Nanobody design against a DUF5615 domain-containing protein

An aspartate sits in a loop at one side of the site considered here, on a DUF5615 domain-containing protein from the Bacteroidota/Chlorobiota group. Beside it run a strand with hydrophobic side chains and a helix carrying a lysine and neighbouring glutamates. All structures and binding outcomes below come from computation, not measurement.

Target sequence: MTVLLDHDVPHSLRSEFPEGCEVVTAGYQGWADLDDAELLSKAEEEFETFVTLDTSLVHQQNVAPHNLGVVVIDVHPIVPDALKRHMGKVNSALSLAAEEKKTVVVSEDGISLLPS

Starting nanobody sequence: DVQLVESGGGLVQAGGSLRVSCAASGRTSRVLGMGWFRQAPGKEREFVAAITGYGGSTYYADSVKGRFTISRDSAKNTVYLQMNSLKPEDTAVYYCAAAVNVRESEIGAPELYDYWGQGTQVTVSS

Predicted starting complex, target first:
Amino acid sequence: MTVLLDHDVPHSLRSEFPEGCEVVTAGYQGWADLDDAELLSKAEEEFETFVTLDTSLVHQQNVAPHNLGVVVIDVHPIVPDALKRHMGKVNSALSLAAEEKKTVVVSEDGISLLPS
Amino acid sequence: DVQLVESGGGLVQAGGSLRVSCAASGRTSRVLGMGWFRQAPGKEREFVAAITGYGGSTYYADSVKGRFTISRDSAKNTVYLQMNSLKPEDTAVYYCAAAVNVRESEIGAPELYDYWGQGTQVTVSS
């Protein structure tokens, strides 16, 4: 599975993804300055999944990609140790998002598959 | 696209134990929560226990805490409810349920669950 991490995702989270995942950051790809629509369009062309902390994507259904699974991490505080405690949920959300080609939101309260 | 089949129900004496099972099939990868509900004659369906598919967090109704244990096998396609210290009040049809979307604060609400089994009868004699 190919995974693109948004630039707001801490780099140390890369080690928490399953061994079979190829994880690349938006910064490494040279895409850190793209707006949301451009970033998702490029991600859709090259990656199976996209992971972000940008909760504004929950409300932007008209820019949702059709061939990309998106995981939005809505967990606080936004620090590596706290985020790592929720990686079990994130990895389950990743599999669901990849299969459905939809946005999945991970919160402290659970997981929600958004309609497309 | 997800089918749930309960088994293991039966007649047991008060104080006894029984294990019920729920086998899931179909698009089980989309199932992120599984739970047990029960319904006695003339009563509303009530929450018993639930387990998440991520991290294995467990939840119990107060009436069964310390007596019932929910678990899943390593394949994640079967969920069990071990019922110990059974009482006549535990007599009910036990339903397995599965949820695609999980809100843990609402895990006891039937509305959270998208798929339901046919039920298995548990009868506890005095």

Residues are numbered sequentially along each chain, not by an antibody scheme. In the starting model, the binder's CDR1 reaches the target's Glu99, Glu100 and Ile111, its CDR2 rests against Lys89 and Ile111, and its CDR3 runs from Asp109 to Leu113. Every change is made to the binder, in the best design so far, called the parent sequence.

Design 1. Problem: G33A alters a CDR1 glycine with no stable target contact, and R103S replaces a CDR3 arginine that only grazes the target's Asp109. Will they let the binder engage the target more strongly in the model? Solution: Yes, more strongly, by prediction. Ser103 hydrogen bonds to Asp109, while Ala33 stays out of contact. A short hydroxyl side chain may meet the carboxylate more readily than a long, flexible arginine, but neither change is tested alone. Both enter the parent sequence.

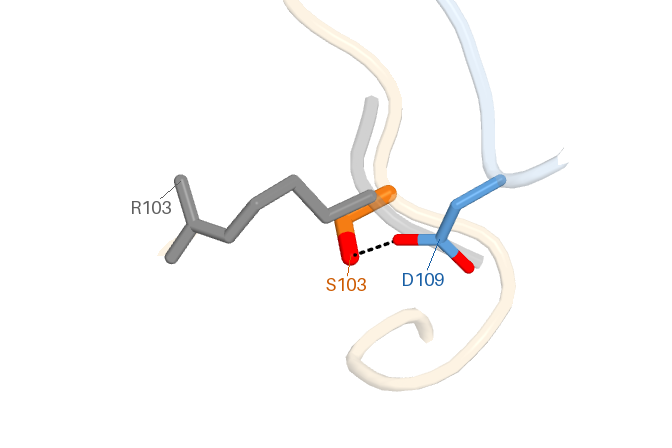
R103S beside the target's Asp109, with the old side chain gray, the new one orange and target residues blue. These views use one predicted model apiece and draw its polar contacts as dashes; a bond that most other predictions lack is treated as absent in the text.

Design 2. Problem: The binder's Val102, in CDR3, forms a backbone-to-backbone hydrogen bond with the target's Ile111. Compare the V102Y variant with the parent sequence: which is predicted to bind more tightly? Solution: The parent sequence, by a wide margin. The variant has no reliable placement on the target. Tyrosine has the same backbone groups, so its side chain probably suits this close approach less well than a compact, strand-favoring valine.

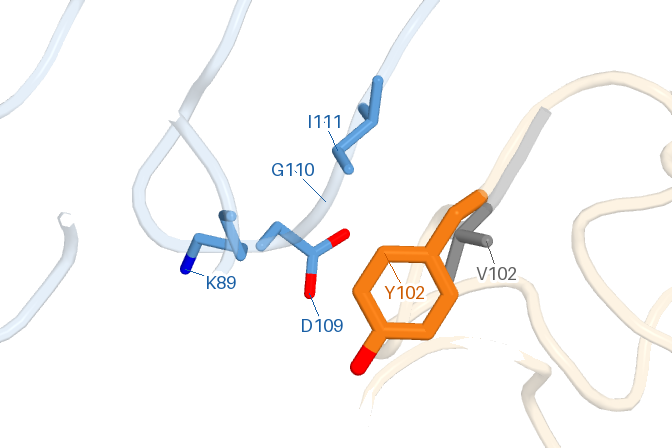
V102Y with the target's Lys89, Asp109, Gly110 and Ile111.

Design 3. Problem: The binder's Ser29, in CDR1, hydrogen bonds to the target's Glu99. After S29D, is the binder expected to attach better than before? Solution: No, it is predicted to attach far less well, and the model cannot settle on a bound arrangement. Serine can donate a hydrogen bond to glutamate, whereas aspartate normally cannot and brings a like charge, which plausibly explains the loss.

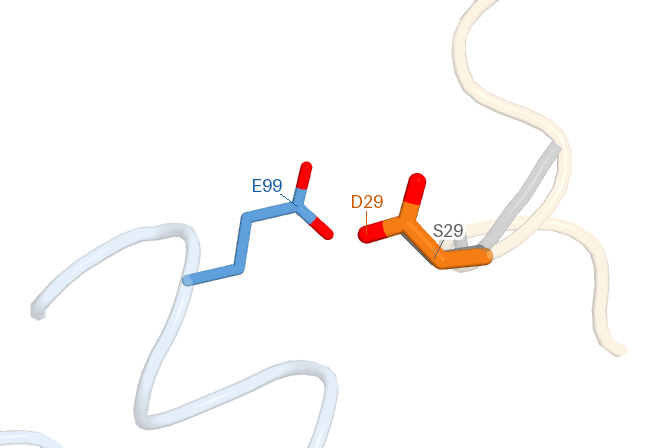
S29D overlaid on the parent pose, near the target's Glu99.

Design 4. Problem: The binder's Tyr54, in CDR2, lies against the target's Gly88, Lys89, Ser92 and Ile111, and its Ser103 hydrogen bonds to Asp109. How does Y54R with S103V look for binding? Solution: Poor; predicted binding deteriorates sharply, leaving no trustworthy complex. Arginine trades a flat ring for a positive charge near Lys89, and valine has no hydroxyl for Asp109. Either change could be responsible.

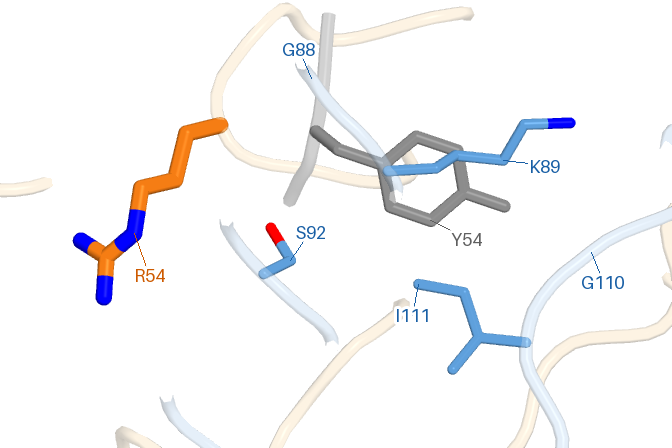
Y54R overlaid on the parent pose, with the target's Gly88, Lys89, Ser92 and Ile111.

Design 5. Problem: In CDR3, Asn101 hydrogen bonds to the backbone of the target's Leu113, and Val102 pairs with the backbone of Ile111. Would dropping the N101I, V102Q variant from a panel mean missing a better predicted binder? Solution: No, drop it; computed binding declines steeply, and its position on the target is uncertain. A branched isoleucine might crowd the target strand, or glutamine might support the backbone pairing less well than valine. The effects cannot be separated.

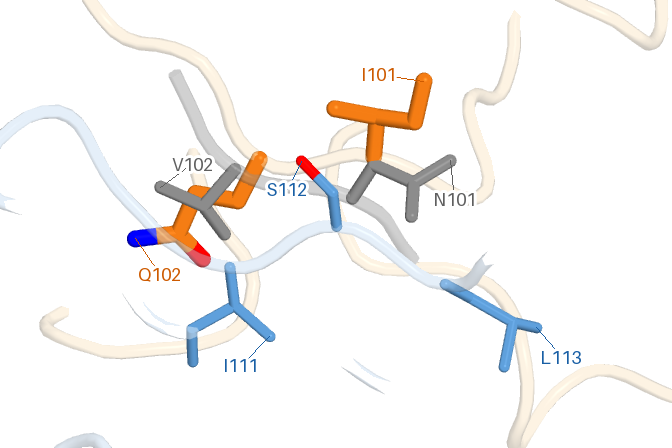
N101I and V102Q along the target's Ile111, Ser112 and Leu113.

Design 6. Problem: The binder's Leu32, in CDR1, makes a hydrophobic contact with the target's Ile111. Is there any predicted binding penalty from L32I? Solution: Yes, a large one, with no dependable docking. Isoleucine is just as large and about as hydrophobic as leucine, but branches closer to the backbone. Shape therefore seems to matter here, for the contact itself or for the conformation of the loop.

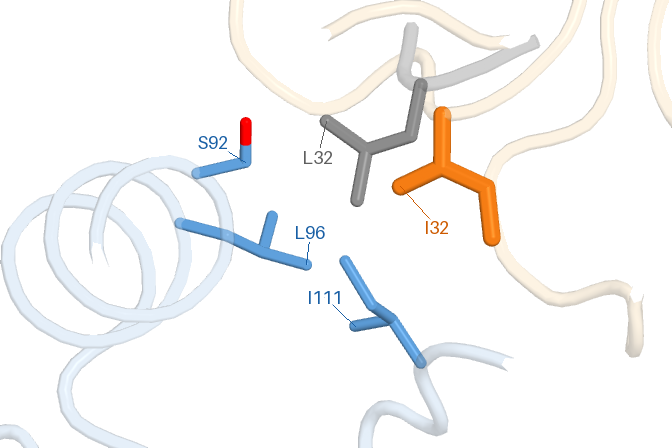
L32I overlaid on the parent pose, with the target's Ser92, Leu96 and Ile111.

Design 7. Problem: The binder's Ser105, in CDR3, hydrogen bonds to the target's Asp109 through both backbone and side chain. Will S105N strengthen the modelled engagement? Solution: No, predicted engagement is much weaker, and no convincing bound structure emerges. Asparagine can also donate hydrogen bonds, but its larger amide probably cannot reproduce the close geometry of serine around the carboxylate.

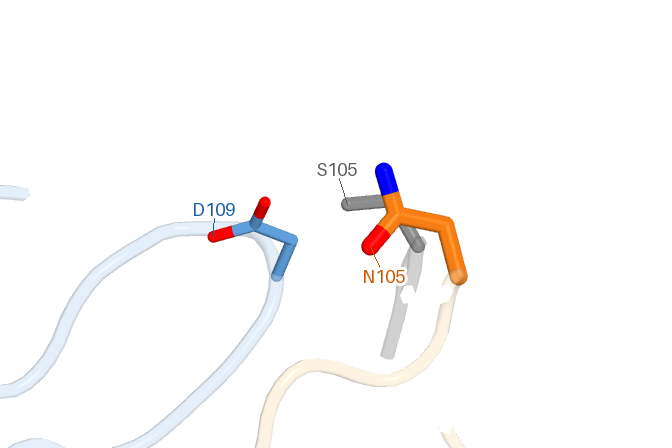
S105N beside the target's Asp109.

Design 8. Problem: L32F alters the leucine touching the target's Ile111, and Y54G alters the tyrosine lying on Gly88, Lys89, Ser92 and Ile111. Which is computed to bind more tightly, this variant or the parent sequence? Solution: The parent sequence, by far. The variant cannot be placed with confidence. Phenylalanine adds bulk at one position while glycine removes a whole ring at the other, and this design alone cannot apportion the loss.

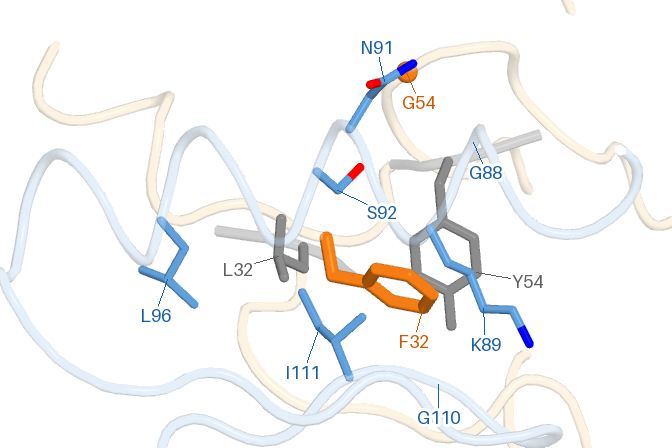
L32F and Y54G with target residues including Lys89, Ser92, Leu96 and Ile111.

Design 9. Problem: Y54G is now made alone, at the tyrosine covering the target's Gly88, Lys89, Ser92 and Ile111. Is the binder expected to attach better than the parent sequence does? Solution: No, predicted attachment is far poorer, again without a reliable pose. The ring appears to supply important packing between the target's helix and strand. Its removal is enough to account for design 8, leaving the effect of L32F unknown.

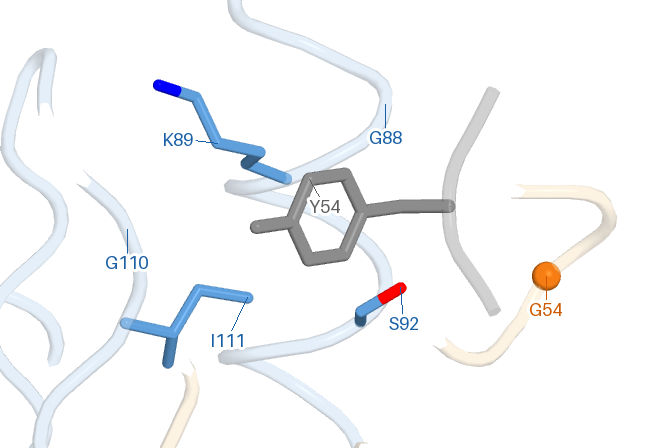
Y54G with the target's Gly88, Lys89, Ser92 and Ile111.

Design 10. Problem: The binder's Gly55, next to Tyr54 in CDR2, has no lasting contact with the target. How does G55D look for binding? Solution: Promising: predicted binding improves. Asp55 has no lasting target contact either, so the contacts do not explain the gain. An effect on loop shape or overall charge is possible. G55D joins the parent sequence.

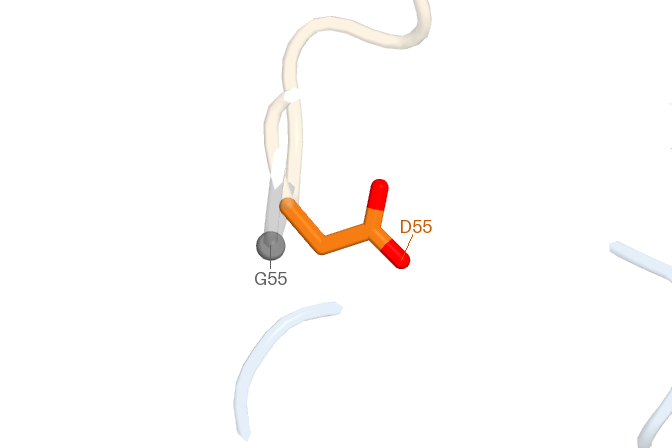
G55D, with no target residue close enough to be drawn.

Design 11. Problem: In the updated parent sequence, Tyr54 rests on the target's Lys89 and Ile111. Would leaving Y54M off a panel mean missing a better predicted binder? Solution: No, leave it off; computed binding falls greatly, and the bound arrangement is unresolved. Methionine is sizeable and hydrophobic, but flexible and without a ring or hydroxyl. Hydrophobicity alone seems insufficient at this position.

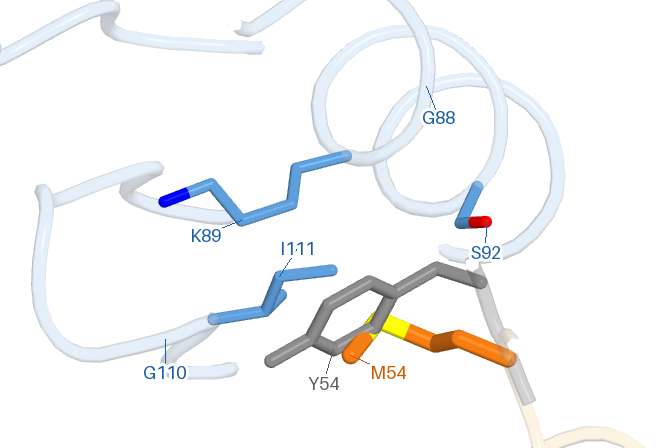
Y54M with the target's Gly88, Lys89, Ser92 and Ile111.

Design 12. Problem: The binder's Ser29 hydrogen bonds to the target's Glu99, and its Tyr54 contacts Lys89 and Ile111. Does S29L with Y54F carry any predicted binding penalty? Solution: Yes, a heavy one, and the model offers no credible complex. Leucine cannot donate a side-chain hydrogen bond to Glu99, while phenylalanine keeps the ring but loses its hydroxyl. Because the changes come together, this does not show that the tyrosine hydroxyl is needed.

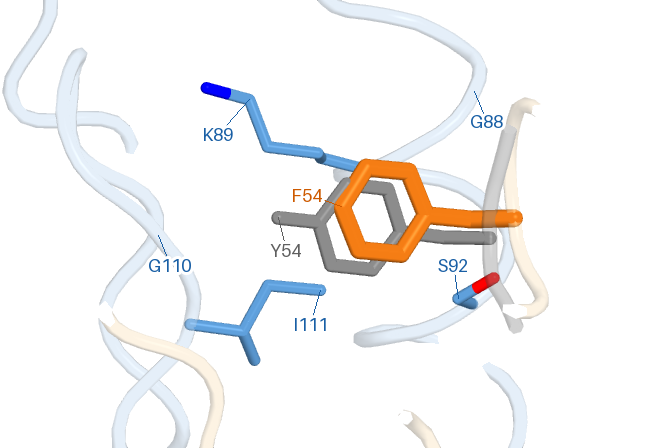
Y54F with the target's Gly88, Lys89, Ser92 and Ile111.

Design 13. Problem: The binder's Asn101 touches the target's Ser112 and hydrogen bonds to the backbone of Leu113. Will N101G let the binder engage more strongly in the model? Solution: Yes, more strongly, according to the prediction. Gly101 only brushes Ile111, but elsewhere the binder's Arg27 gains a salt bridge with Glu99 and its Val100 gains packing against Leu96. Removing the side chain may let the loops settle closer, outweighing the lost hydrogen bond. N101G is carried into the parent sequence.

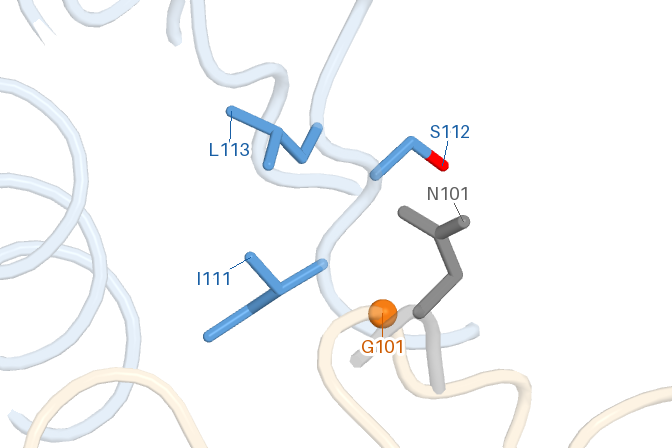
N101G along the target's Ile111, Ser112 and Leu113.

Design 14. Problem: The binder's Arg30, in CDR1, forms a salt bridge with the target's Glu100. Between the R30I variant and the parent sequence, which is predicted to bind more tightly? Solution: Neither; they look about equivalent. Ile30 lies against Leu96 and Glu99, and the binder's Glu104 gains a salt bridge with Lys89. These contacts may offset the lost charge pair. The parent sequence keeps Arg30.

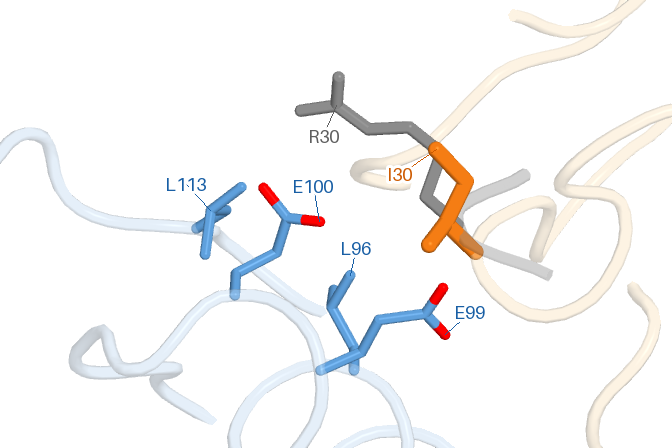
R30I with the target's Leu96, Glu99, Glu100 and Leu113.

Design 15. Problem: The binder's Tyr54 contacts the target's Lys89 and Ile111, and its Ser105 hydrogen bonds to Asp109. After Y54E with S105H, is attachment expected to be better? Solution: No, it is predicted to be much worse, with no secure placement. Glutamate could in principle pair with Lys89 but lacks the ring's packing surface, and histidine is bulkier than serine. Both positions have proved sensitive on their own, so either change might suffice.

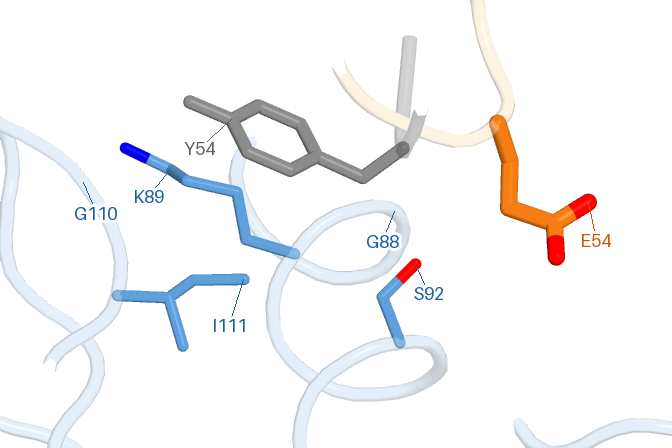
Y54E overlaid on the parent pose, with the target's Gly88, Lys89, Ser92 and Ile111.

Design 16. Problem: The binder's Arg27, in CDR1, forms salt bridges with the target's Glu99 and Glu100, while its Tyr54 lies on Lys89 and Ile111. How does R27Y with Y54V look for binding? Solution: Poor; computed binding drops a long way, and the docking is unreliable. Tyrosine at 27 cannot form salt bridges, and valine at 54 probably covers too little surface. The cost of losing Arg27 alone remains unknown.

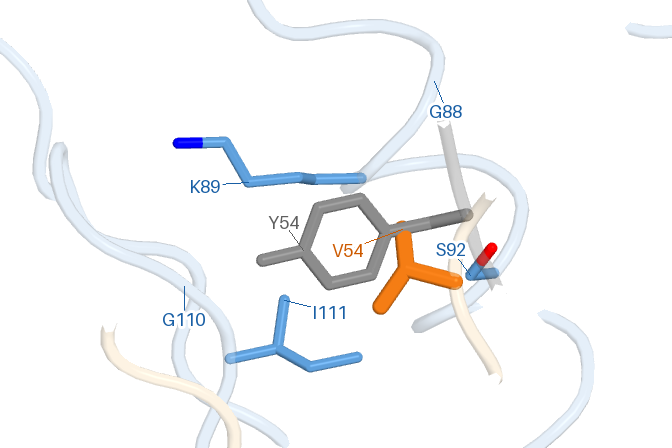
Y54V with the target's Gly88, Lys89, Ser92 and Ile111.

Design 17. Problem: S29R replaces the serine bonded to the target's Glu99, and Y54Q replaces the tyrosine against Lys89 and Ile111. Would omitting this variant mean missing a better predicted binder? Solution: No, omit it; predicted binding declines severely, without a well-defined complex. Arginine complements Glu99 in charge but may be too long, and glutamine lacks the ring. The change at 54 could explain the whole result.

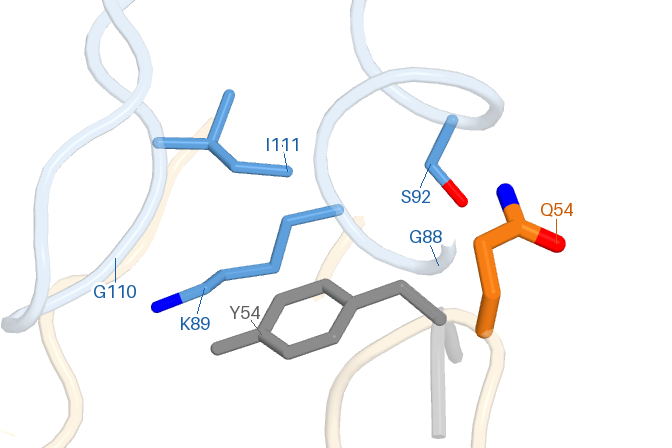
Y54Q overlaid on the parent pose, with the target's Gly88, Lys89, Ser92 and Ile111.

The best overall is design 13, which carries G33A, G55D, N101G and R103S. It is predicted to bind far better than the starting nanobody, with moderate confidence in the modelled interface.

Final sequence: DVQLVESGGGLVQAGGSLRVSCAASGRTSRVLAMGWFRQAPGKEREFVAAITGYDGSTYYADSVKGRFTISRDSAKNTVYLQMNSLKPEDTAVYYCAAAVGVSESEIGAPELYDYWGQGTQVTVSS

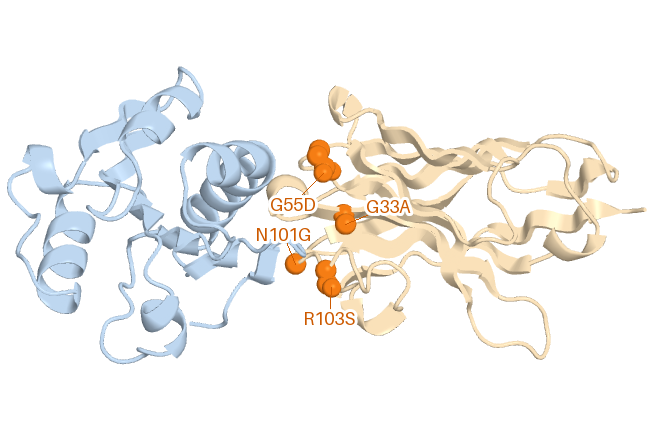
The whole final complex, with the target pale blue, the binder pale orange and side chains that differ from the start as orange spheres.

At the target's Asp109, the predictions favor small hydrogen-bond donors: the binder's Ser105 and Ser103, supported by the backbone of Glu104. Along the target strand they favor Val102 pairing with the backbone of Ile111, glycine at 101, and Val100 against Leu96 and Leu113. The target's Ile111 is also covered by the binder's Leu32 and Tyr54, with the tyrosine extending onto Lys89. Aspartate is preferred to glycine at binder position 55, for reasons the contacts leave open.

At the target's Glu99 and Glu100, the preferred design offers Ser29 as a donor and the positive charges of Arg27 and Arg30, although isoleucine serves about as well at 30. The predictions argue against an acid at binder position 29, isoleucine at 32, a bulky ring at 102, enlarging Ser105, and giving up the tyrosine ring at 54.